Researcher: The target is an antitoxin Xre/MbcA/ParS-like toxin-binding domain-containing protein from unclassified Curtobacterium, possibly one domain of it. The binder is a 70-residue minibinder.
Target sequence: MNDDRRAFLIKSHSITEEQLYRAERNVARGALVLKQLETWMNEAWRTTSMRDTAALLHSSEDELHDAVAKGSLMSVRIGDEERIPTWQLSSRVPGELLPHLDALLPTLLPQWSPTTIGAFFRTRQEDLRDFGSKTPAAWLDDGGDPEAILRIIEAAERR
Starting design: SMLDKDAVFQTLANLYGQAERQAKKNGGNPKTNELAANLKRLMDEVQATDDQAELERILSQVKVEIKKFL

Predicted structure:
């Protein structure tokens, strides 16, 4: 609602200032709900359920929960649901995780949010080159040395 | 909450478009197809009403459909 309409409604005694404040706050809360739904789905498309992940990896949900607790697999929570970011899955070998997650995630999880970790593994790095720059996820999937990724992480932390 | 009908419709249209794109990638995954179909139906319901209580019910149903998908 623009300032001219607001002023008109108040001056005409159509509403009180308190009624207008509550209405404006309620509109803002409605917009936040819509934004939350969009945020949830944007994240959800980059994940797969615990059940589907277990089936894909020929594992159980209990084994996945154990891996998450140990820091050898990362999960995120979207609403009330725990889900697995799919960047951790090998594109080269269906049904497998990327190699060396157990060496990398314990270094990152204490310091970075799951969102930041996911973005890092999906972002091309100039220092990961083999016929063009690669994302850390593609680097691992192609058999790249995880030490190259650790050096990038260490350099970022010194900055 | 005071919901803006056009904003609700646009949000649902965005989610519907995303669901349809994902359904193409997944080769017709049933959960994704179900979400897309339900979002389309709920968009039609948004178009058919100006009532705040009805908009709130529709948004609550959108949340239910997303939770079923998750």
């Amino acid at each position: 609602m623009n300032d001219d309409r607001r002023a008109f409604l108040i001056k005409s005694h159509s509403i009180t200032e308190e009624q207008l404040y509550r209405a404006e706050r309620n509109v803002a809360r409605g917009a936040l709900v819509l934004k939350q739904l969009e945020t949830w789905m944007n994240e959800a498309w980059r994940t797969t359920s615990m059940r589907d992940t277990a089936a894909l990896l020929h594992s159980s949900e209990d084994e996945l929960h154990d891996a998450v607790a140990k820091g050898s697999l990362m999960s995120v929570r979207i609403g009330d649901e725990e889900r697995i970011p799919t960047w951790q899955l090998s594109s080269r070998v269906p049904g497998e995780l990327l190699p060396h997650l157990d060496a990398l995630l314990p270094t990152l999880l204490p310091q970075w949010s799951p969102t930041t970790i996911g973005a890092f593994f999906r972002t091309r790095q100039e220092d990961l080159r083999d016929f063009g720059s690669k994302t850390p996820a593609a680097w691992l999937d192609d058999g790249g040395d995880p030490e190259a990724i650790l050096r990038i992480i260490e350099a970022a932390e010194r900055r | 909450s005071m919901l803006d009908k056009d904003a609700v419709f646009q949000t649902l249209a965005n989610l519907y478009g995303q669901a349809e794109r994902q359904a193409k990638k997944n080769g017709g995954n049933p959960k994704t197809n179900e979400l897309a179909a339900n979002l389309k139906r709920l968009m039609d319901e948004v178009q058919a009403t100006d009532d705040q209580a009805e908009l709130e019910r529709i948004l609550s149903q959108v949340k239910v459909e997303i939770k079923k998908f998750l």
How does the starting design sit?

Modeller: Poses and binding changes here are all computed, by a model that scores predicted interfaces; nothing is measured. The binder is three helices. Helix 1 runs along the target from N26 to W45: M2 meets N26 and V27, T11 touches L34 and hydrogen-bonds to E38, L15 rests on E38 and M41, and Q18, A19 and Q22 gather at W45. From helix 3, L59 covers V33, L34 and L37, while I66 and F69 reach M41. At the C-terminal end, L70 lies against the target's I78, E81 and R83, and its backbone hydrogen-bonds to R83. Each candidate alters the best design so far, and its swaps are kept only if the prediction improves.

Researcher: Take the C-terminal end first, with F69L and L70E together. What happens?

Modeller: Predicted binding is much weaker. The model no longer settles on a trustworthy placement, so there are no new contacts to read. In the best design so far, F69 sits on the target's M41 and W45, and L70 on I78, E81 and R83. A likely factor is that L70E puts a charge where a greasy side chain met I78, but the two swaps can't be separated.

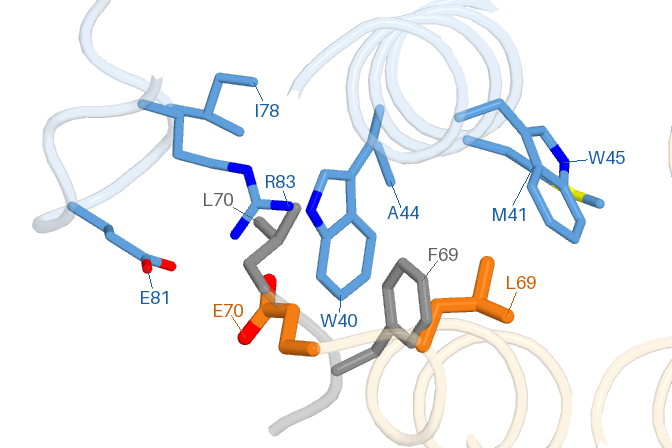
Close-up of F69L and L70E, old side chains gray, new ones orange, with target residues W40, M41, A44, W45, I78, E81 and R83 in blue. Each close-up shows one of several predicted models, with close polar atoms joined by dashes; the description keeps to bonds found in a majority of the models.

Researcher: Next, the middle of helix 1: T11M with L15K?

Modeller: This candidate comes out behind in the prediction. M11 still touches L34 and E38 and adds M41, but the hydrogen bond to E38 is gone. K15 keeps M41, leaves E38 and hydrogen-bonds to N42. Nearby, Q18 loses its hydrogen bonds to N42 and W45. Perhaps methionine costs something because it has no hydroxyl to offer E38.

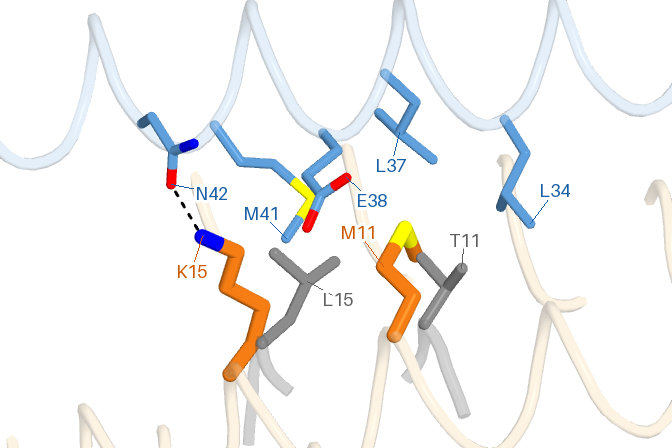
Close-up of T11M and L15K beside target residues L34, L37, E38, M41 and N42.

Researcher: And L15K with V62M on helix 3, leaving T11 alone?

Modeller: Also inferior by the score. K15 makes the same trade as before, E38 for a hydrogen bond to N42. M62 now rests on M41, where V62 only grazed L37. Q18 again loses its hydrogen bonds, and A19 leaves W45. Lysine's charge probably suits the greasy surface of M41 less well than leucine does, though L15K has a partner here too.

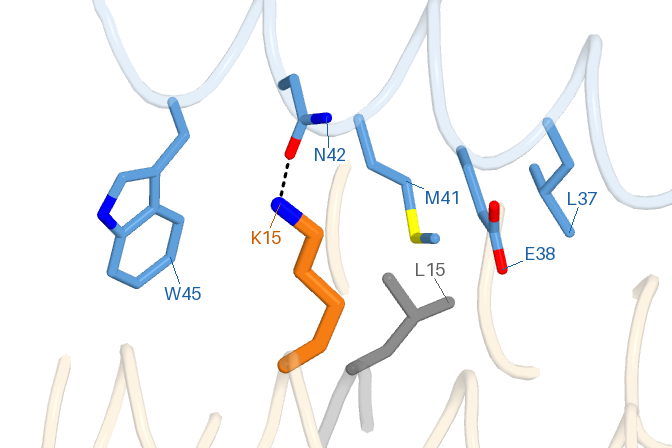
Close-up of L15K beside target residues L37, E38, M41, N42 and W45.

Researcher: What about the two ends of helix 1, S1N just before it and Q22I near its far end?

Modeller: Predicted binding drops sharply. Yet N1 makes only the same light contacts as S1, plus a brush with V33, and I22 stays on W45 as Q22 did. The visible loss is F69 coming off M41. The contacts don't account for so large a fall.

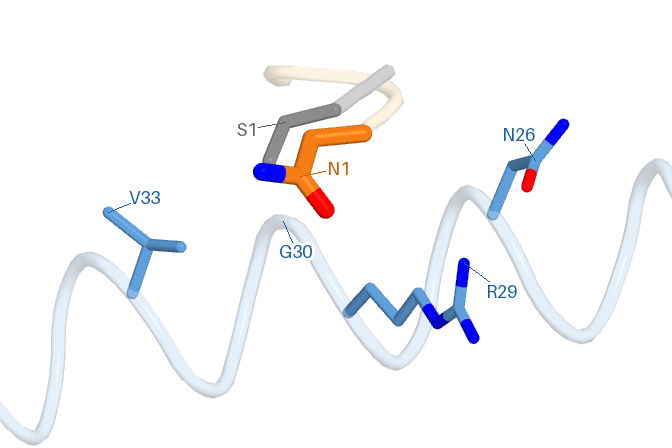
Close-up of S1N beside target residues N26, R29, G30 and V33.

Researcher: Then M2I, with F69L tried again?

Modeller: The score puts it behind. I2 keeps everything M2 had, including the backbone-to-backbone hydrogen bond with N26. L69 holds W45 but swaps M41 for A44, and T11 loses its hydrogen bond to E38. Leucine has no aromatic ring to set against W45, which may matter, but the pair was scored together.

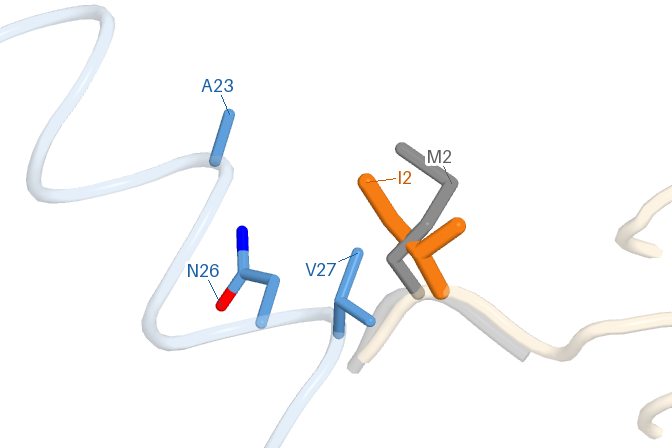
Close-up of M2I beside target residues A23, N26 and V27.

Researcher: On helix 3, how do L59F and K67R fare?

Modeller: Weaker, in the prediction. F59 touches the same V33, L34 and L37 as leucine, and R67 gains a salt bridge with the target's D80. M2 loses its backbone hydrogen bond with N26. New charge pairing evidently doesn't guarantee a better score, and the contacts leave the result largely unexplained.

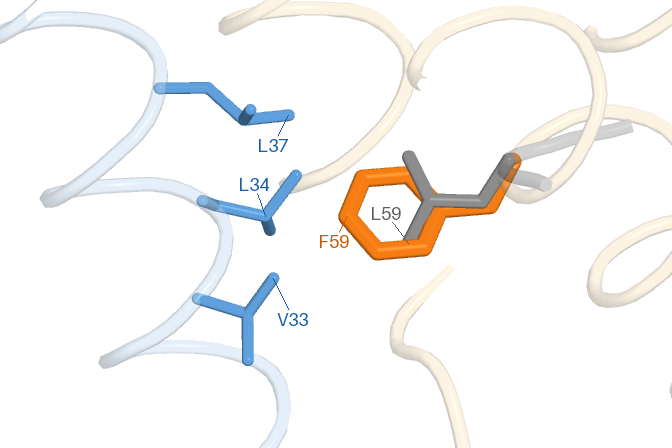
Close-up of L59F beside target residues V33, L34 and L37.

Researcher: Now T11S on helix 1 with K63E on helix 3?

Modeller: This one comes out ahead in the prediction, so both swaps carry forward. S11 keeps L34 and the hydrogen bond to E38, though it no longer rests against E38. E63 settles on L37, which K63 only grazed, and K67 now covers W40. M2 loses its hold on N26 and V27, so those contacts seem dispensable. Serine's hydroxyl preserves the polar link to E38, but which swap brings the gain is unknown.

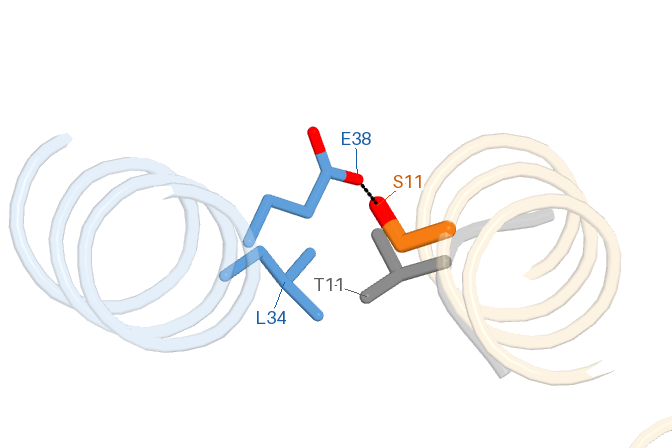
Close-up of T11S beside target residues L34 and E38.

Researcher: From that new best, S11N with L70M?

Modeller: Inferior by the score. N11 touches A31 and L34 but drops the hydrogen bond to E38, which Q18 picks up while losing its own to W45. M70 keeps W40, I78 and the backbone hydrogen bond to R83, but no longer rests on E81 or R83. Asparagine is bulkier than serine and may not fit as neatly by E38; the pairing leaves that open.

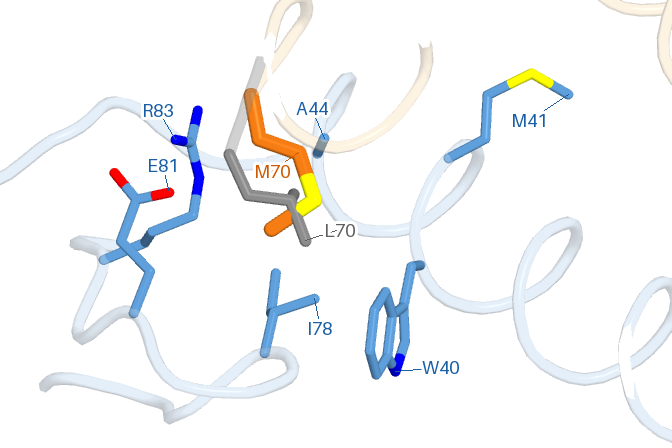
Close-up of L70M beside target residues W40, M41, A44, I78, E81 and R83.

Researcher: What do Q18F and Q22V do, both on the W45 side of helix 1?

Modeller: Predicted binding is far weaker, and the model finds no placement it trusts. Before the change, both glutamines lie against W45 and Q18 also hydrogen-bonds to it. Phenylalanine can't replace that hydrogen bond, a plausible part of the loss.

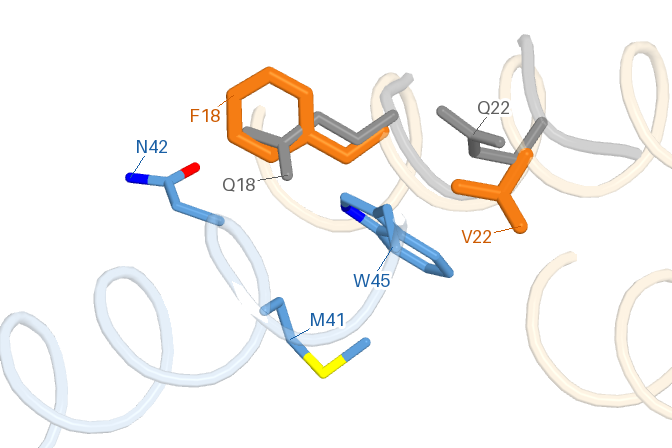
Close-up of Q18F and Q22V, laid onto the earlier design's pose, beside target residues M41, N42 and W45.

Researcher: A19L, in the same stretch, with L70N?

Modeller: Far behind in the prediction, again without a dependable pose. A19 is a small residue lying against W45, and L70 spans W40, I78, E81 and R83. Leucine's extra bulk may crowd W45, but L70N could be just as much to blame.

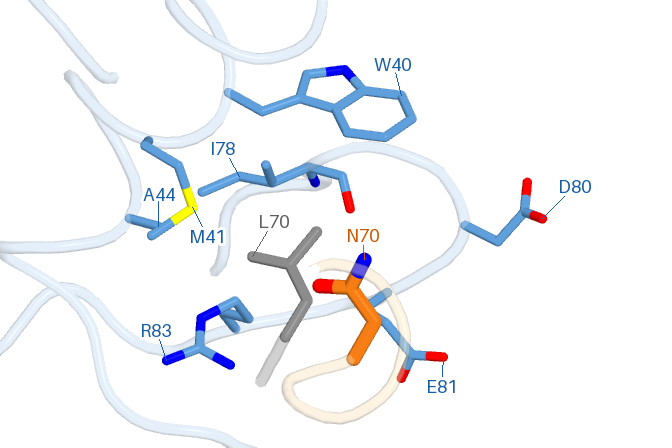
Close-up of L70N, laid onto the earlier design's pose, beside target residues W40, M41, A44, I78, D80, E81 and R83.

Researcher: M2S together with L70F?

Modeller: Much the weaker design, by prediction. S2 grazes N26 and V27 just as M2 does. F70 keeps W40 and the backbone hydrogen bond to R83, but trades I78 and E81 for M41, A44 and W45. S11 loses its hydrogen bond to E38, and Q18 comes off W45. The larger aromatic ring probably can't occupy leucine's place.

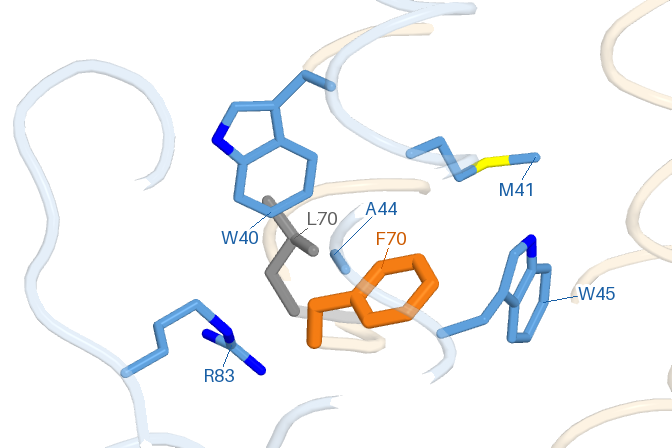
Close-up of L70F, with the old binder laid onto the new pose, beside target residues W40, M41, A44, W45 and R83.

Researcher: D4F near the start of helix 1, with V62I on helix 3?

Modeller: Superior by the score, so both swaps are kept. D4 has no steady contact with the target, whereas F4 rests on V27 and G30. I62 only grazes L37, as V62 did. Trading a charge for a greasy ring beside V27 is the likelier source of the gain, though neither swap was scored alone.

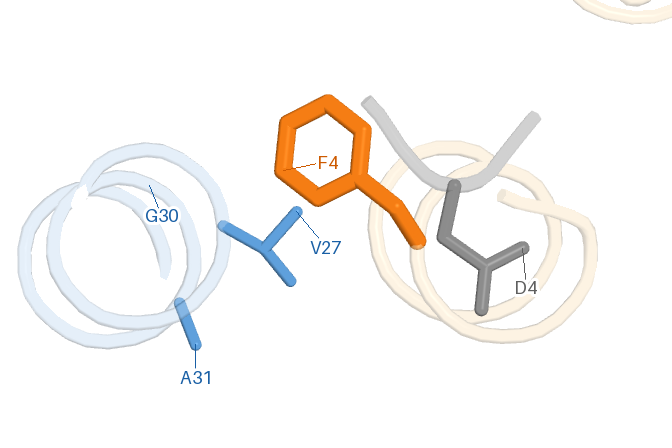
Close-up of D4F beside target residues V27, G30 and A31.

Researcher: With F4 and I62 in place, what of A7Q and L35Y?

Modeller: Predicted binding is about level, so neither is adopted. The side chain of Q7 hydrogen-bonds to the backbone of V27, and Y35 sits more fully on M41 and W45 than L35 does. In exchange, F4 leaves V27 and K31 loses its salt bridge with D52. Gains and losses may simply cancel.

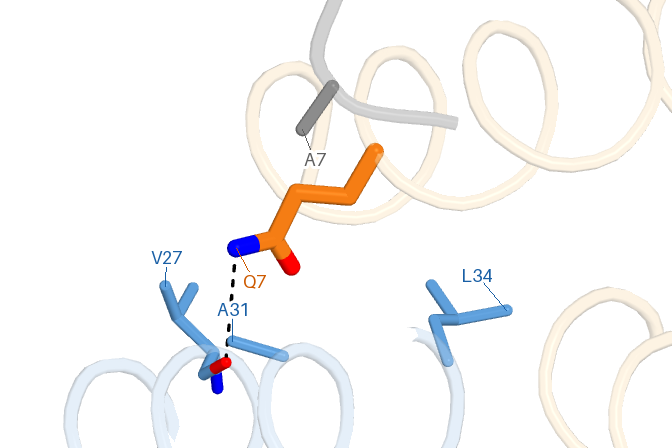
Close-up of A7Q beside target residues V27, A31 and L34.

Researcher: L15I and L70I, leucine to isoleucine twice?

Modeller: The pair scores worse. I15 keeps E38 and M41 and adds L37. I70 holds W40, I78, E81 and its backbone hydrogen bond, but no longer rests on R83, and F69 loses its own backbone hydrogen bond there. Since isoleucine is just as greasy, side-chain shape is the probable issue, at one position or both.

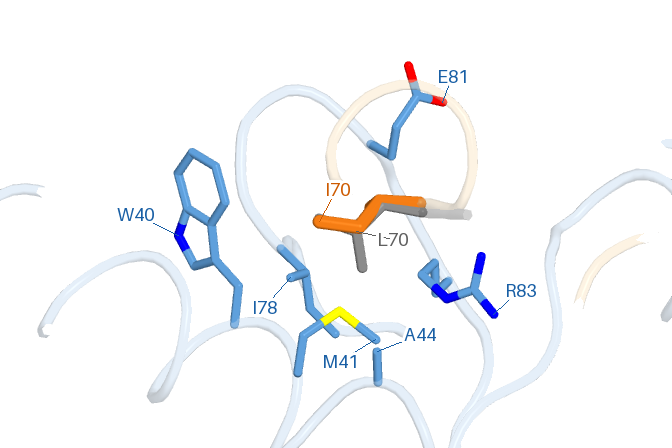
Close-up of L70I beside target residues W40, M41, A44, I78, E81 and R83.

Researcher: A7N, with L15D?

Modeller: Predicted binding falls a long way, and the pose shifts. N7 merely grazes L34, as A7 did. D15 keeps M41 but leaves E38, and K31 loses its salt bridge with D52. An acid at 15 faces the target's own acid, E38, and like charges repel, a reasonable suspect.

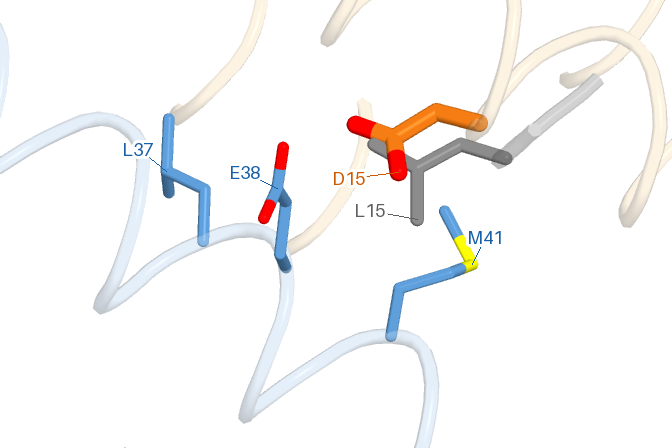
Close-up of L15D beside target residues L37, E38 and M41.

Researcher: L59Y on helix 3, with L70T?

Modeller: Far inferior by the score, with no pose to rely on. L59 had covered G30, V33 and L34, and L70 its usual W40, I78, E81 and R83. Tyrosine is much larger than leucine and may not fit, but L70T shares the suspicion.

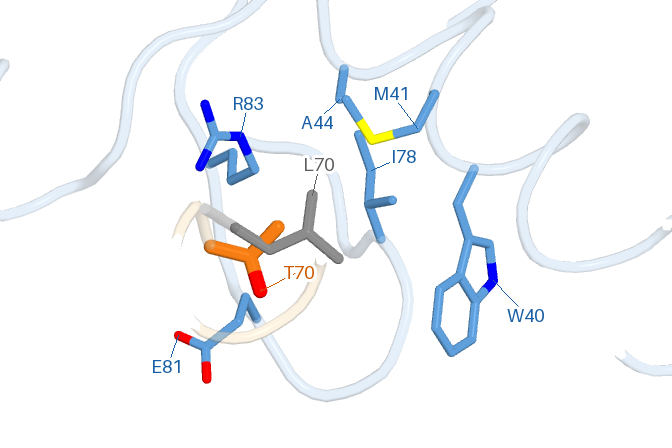
Close-up of L70T, laid onto the earlier design's pose, beside target residues W40, M41, A44, I78, E81 and R83.

Researcher: F4L and S11T, then?

Modeller: Roughly a tie in the prediction, so the best design so far stands. L4 only grazes V27 and G30. T11 keeps L34 and the hydrogen bond to E38, and rests on E38 as well. Losses include the K31 salt bridge with D52. Serine and threonine both carry a hydroxyl, which may be why they seem nearly interchangeable.

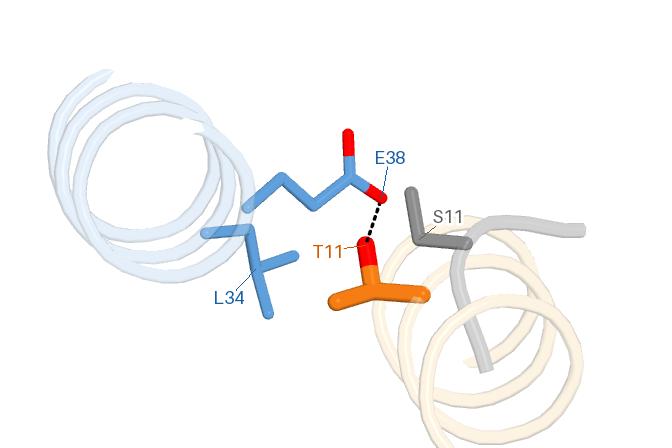
Close-up of S11T beside target residues L34 and E38.

Researcher: And N14M on helix 1 with E56Q on helix 3?

Modeller: No real change in predicted binding, and neither swap is taken up. M14 rests on E38, and the side chain of Q56 hydrogen-bonds to the backbone of N26. Against that, L15 leaves E38, S11 leaves L34, and K31 again loses D52. The new contacts may only offset the lost ones.

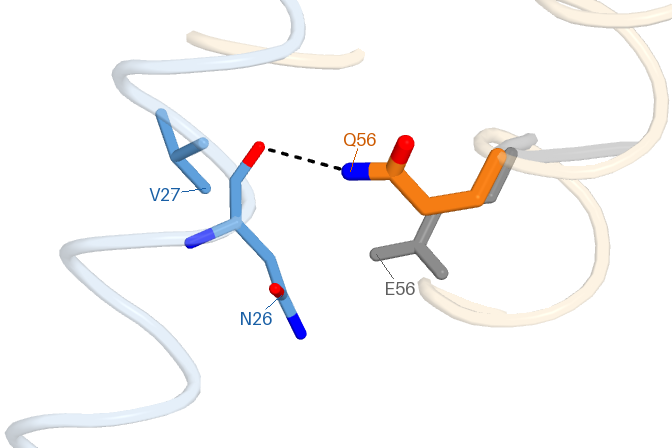
Close-up of E56Q beside target residues N26 and V27.

Researcher: Which design is the overall best?

Modeller: The one carrying T11S, K63E, D4F and V62I, with predicted binding far stronger than the starting design's.
Final design: SMLFKDAVFQSLANLYGQAERQAKKNGGNPKTNELAANLKRLMDEVQATDDQAELERILSQIEVEIKKFL

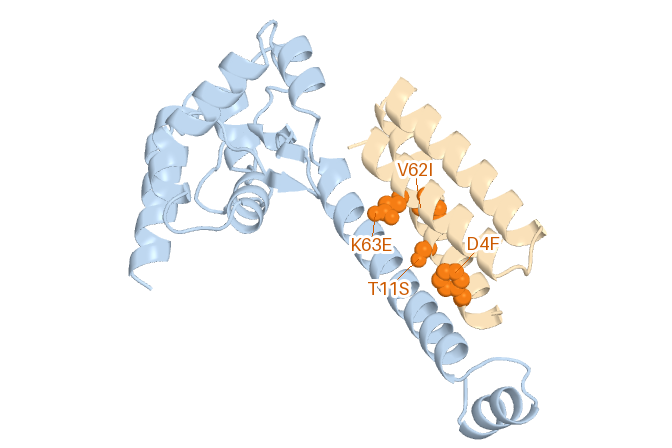
The whole final complex, target pale blue and binder pale orange, with the side chains that differ from the start as orange spheres.

Researcher: So what does this target want from a binder?

Modeller: The predictions favor a greasy helix 1 face with a few well-placed polar groups. Position 15 favors leucine against E38 and M41: lysine, aspartate and isoleucine all came out behind, though always with a partner swap. Position 11 favors a small hydroxyl residue, serine or threonine, bonded to E38. Position 4 favors a greasy side chain near V27 and G30, and phenylalanine and leucine look similar there. Around W45, the safest choice is to keep Q18, A19 and Q22, since every candidate that changed them fell far behind.

On helix 3, position 59 favors leucine over larger rings against V33 and L34, and position 69 favors phenylalanine on M41 and W45. Glutamate at 63 belongs to a winning pair, but its own share is unproven. At the end of the chain, L70 is best left as leucine, across W40, I78, E81 and R83. Charged, polar, aromatic and other greasy replacements all lost, again never tested alone. What to avoid, then, is charge at 15 or 70, bulk at 59, and counting any new hydrogen bond or salt bridge as a gain before checking what it displaces.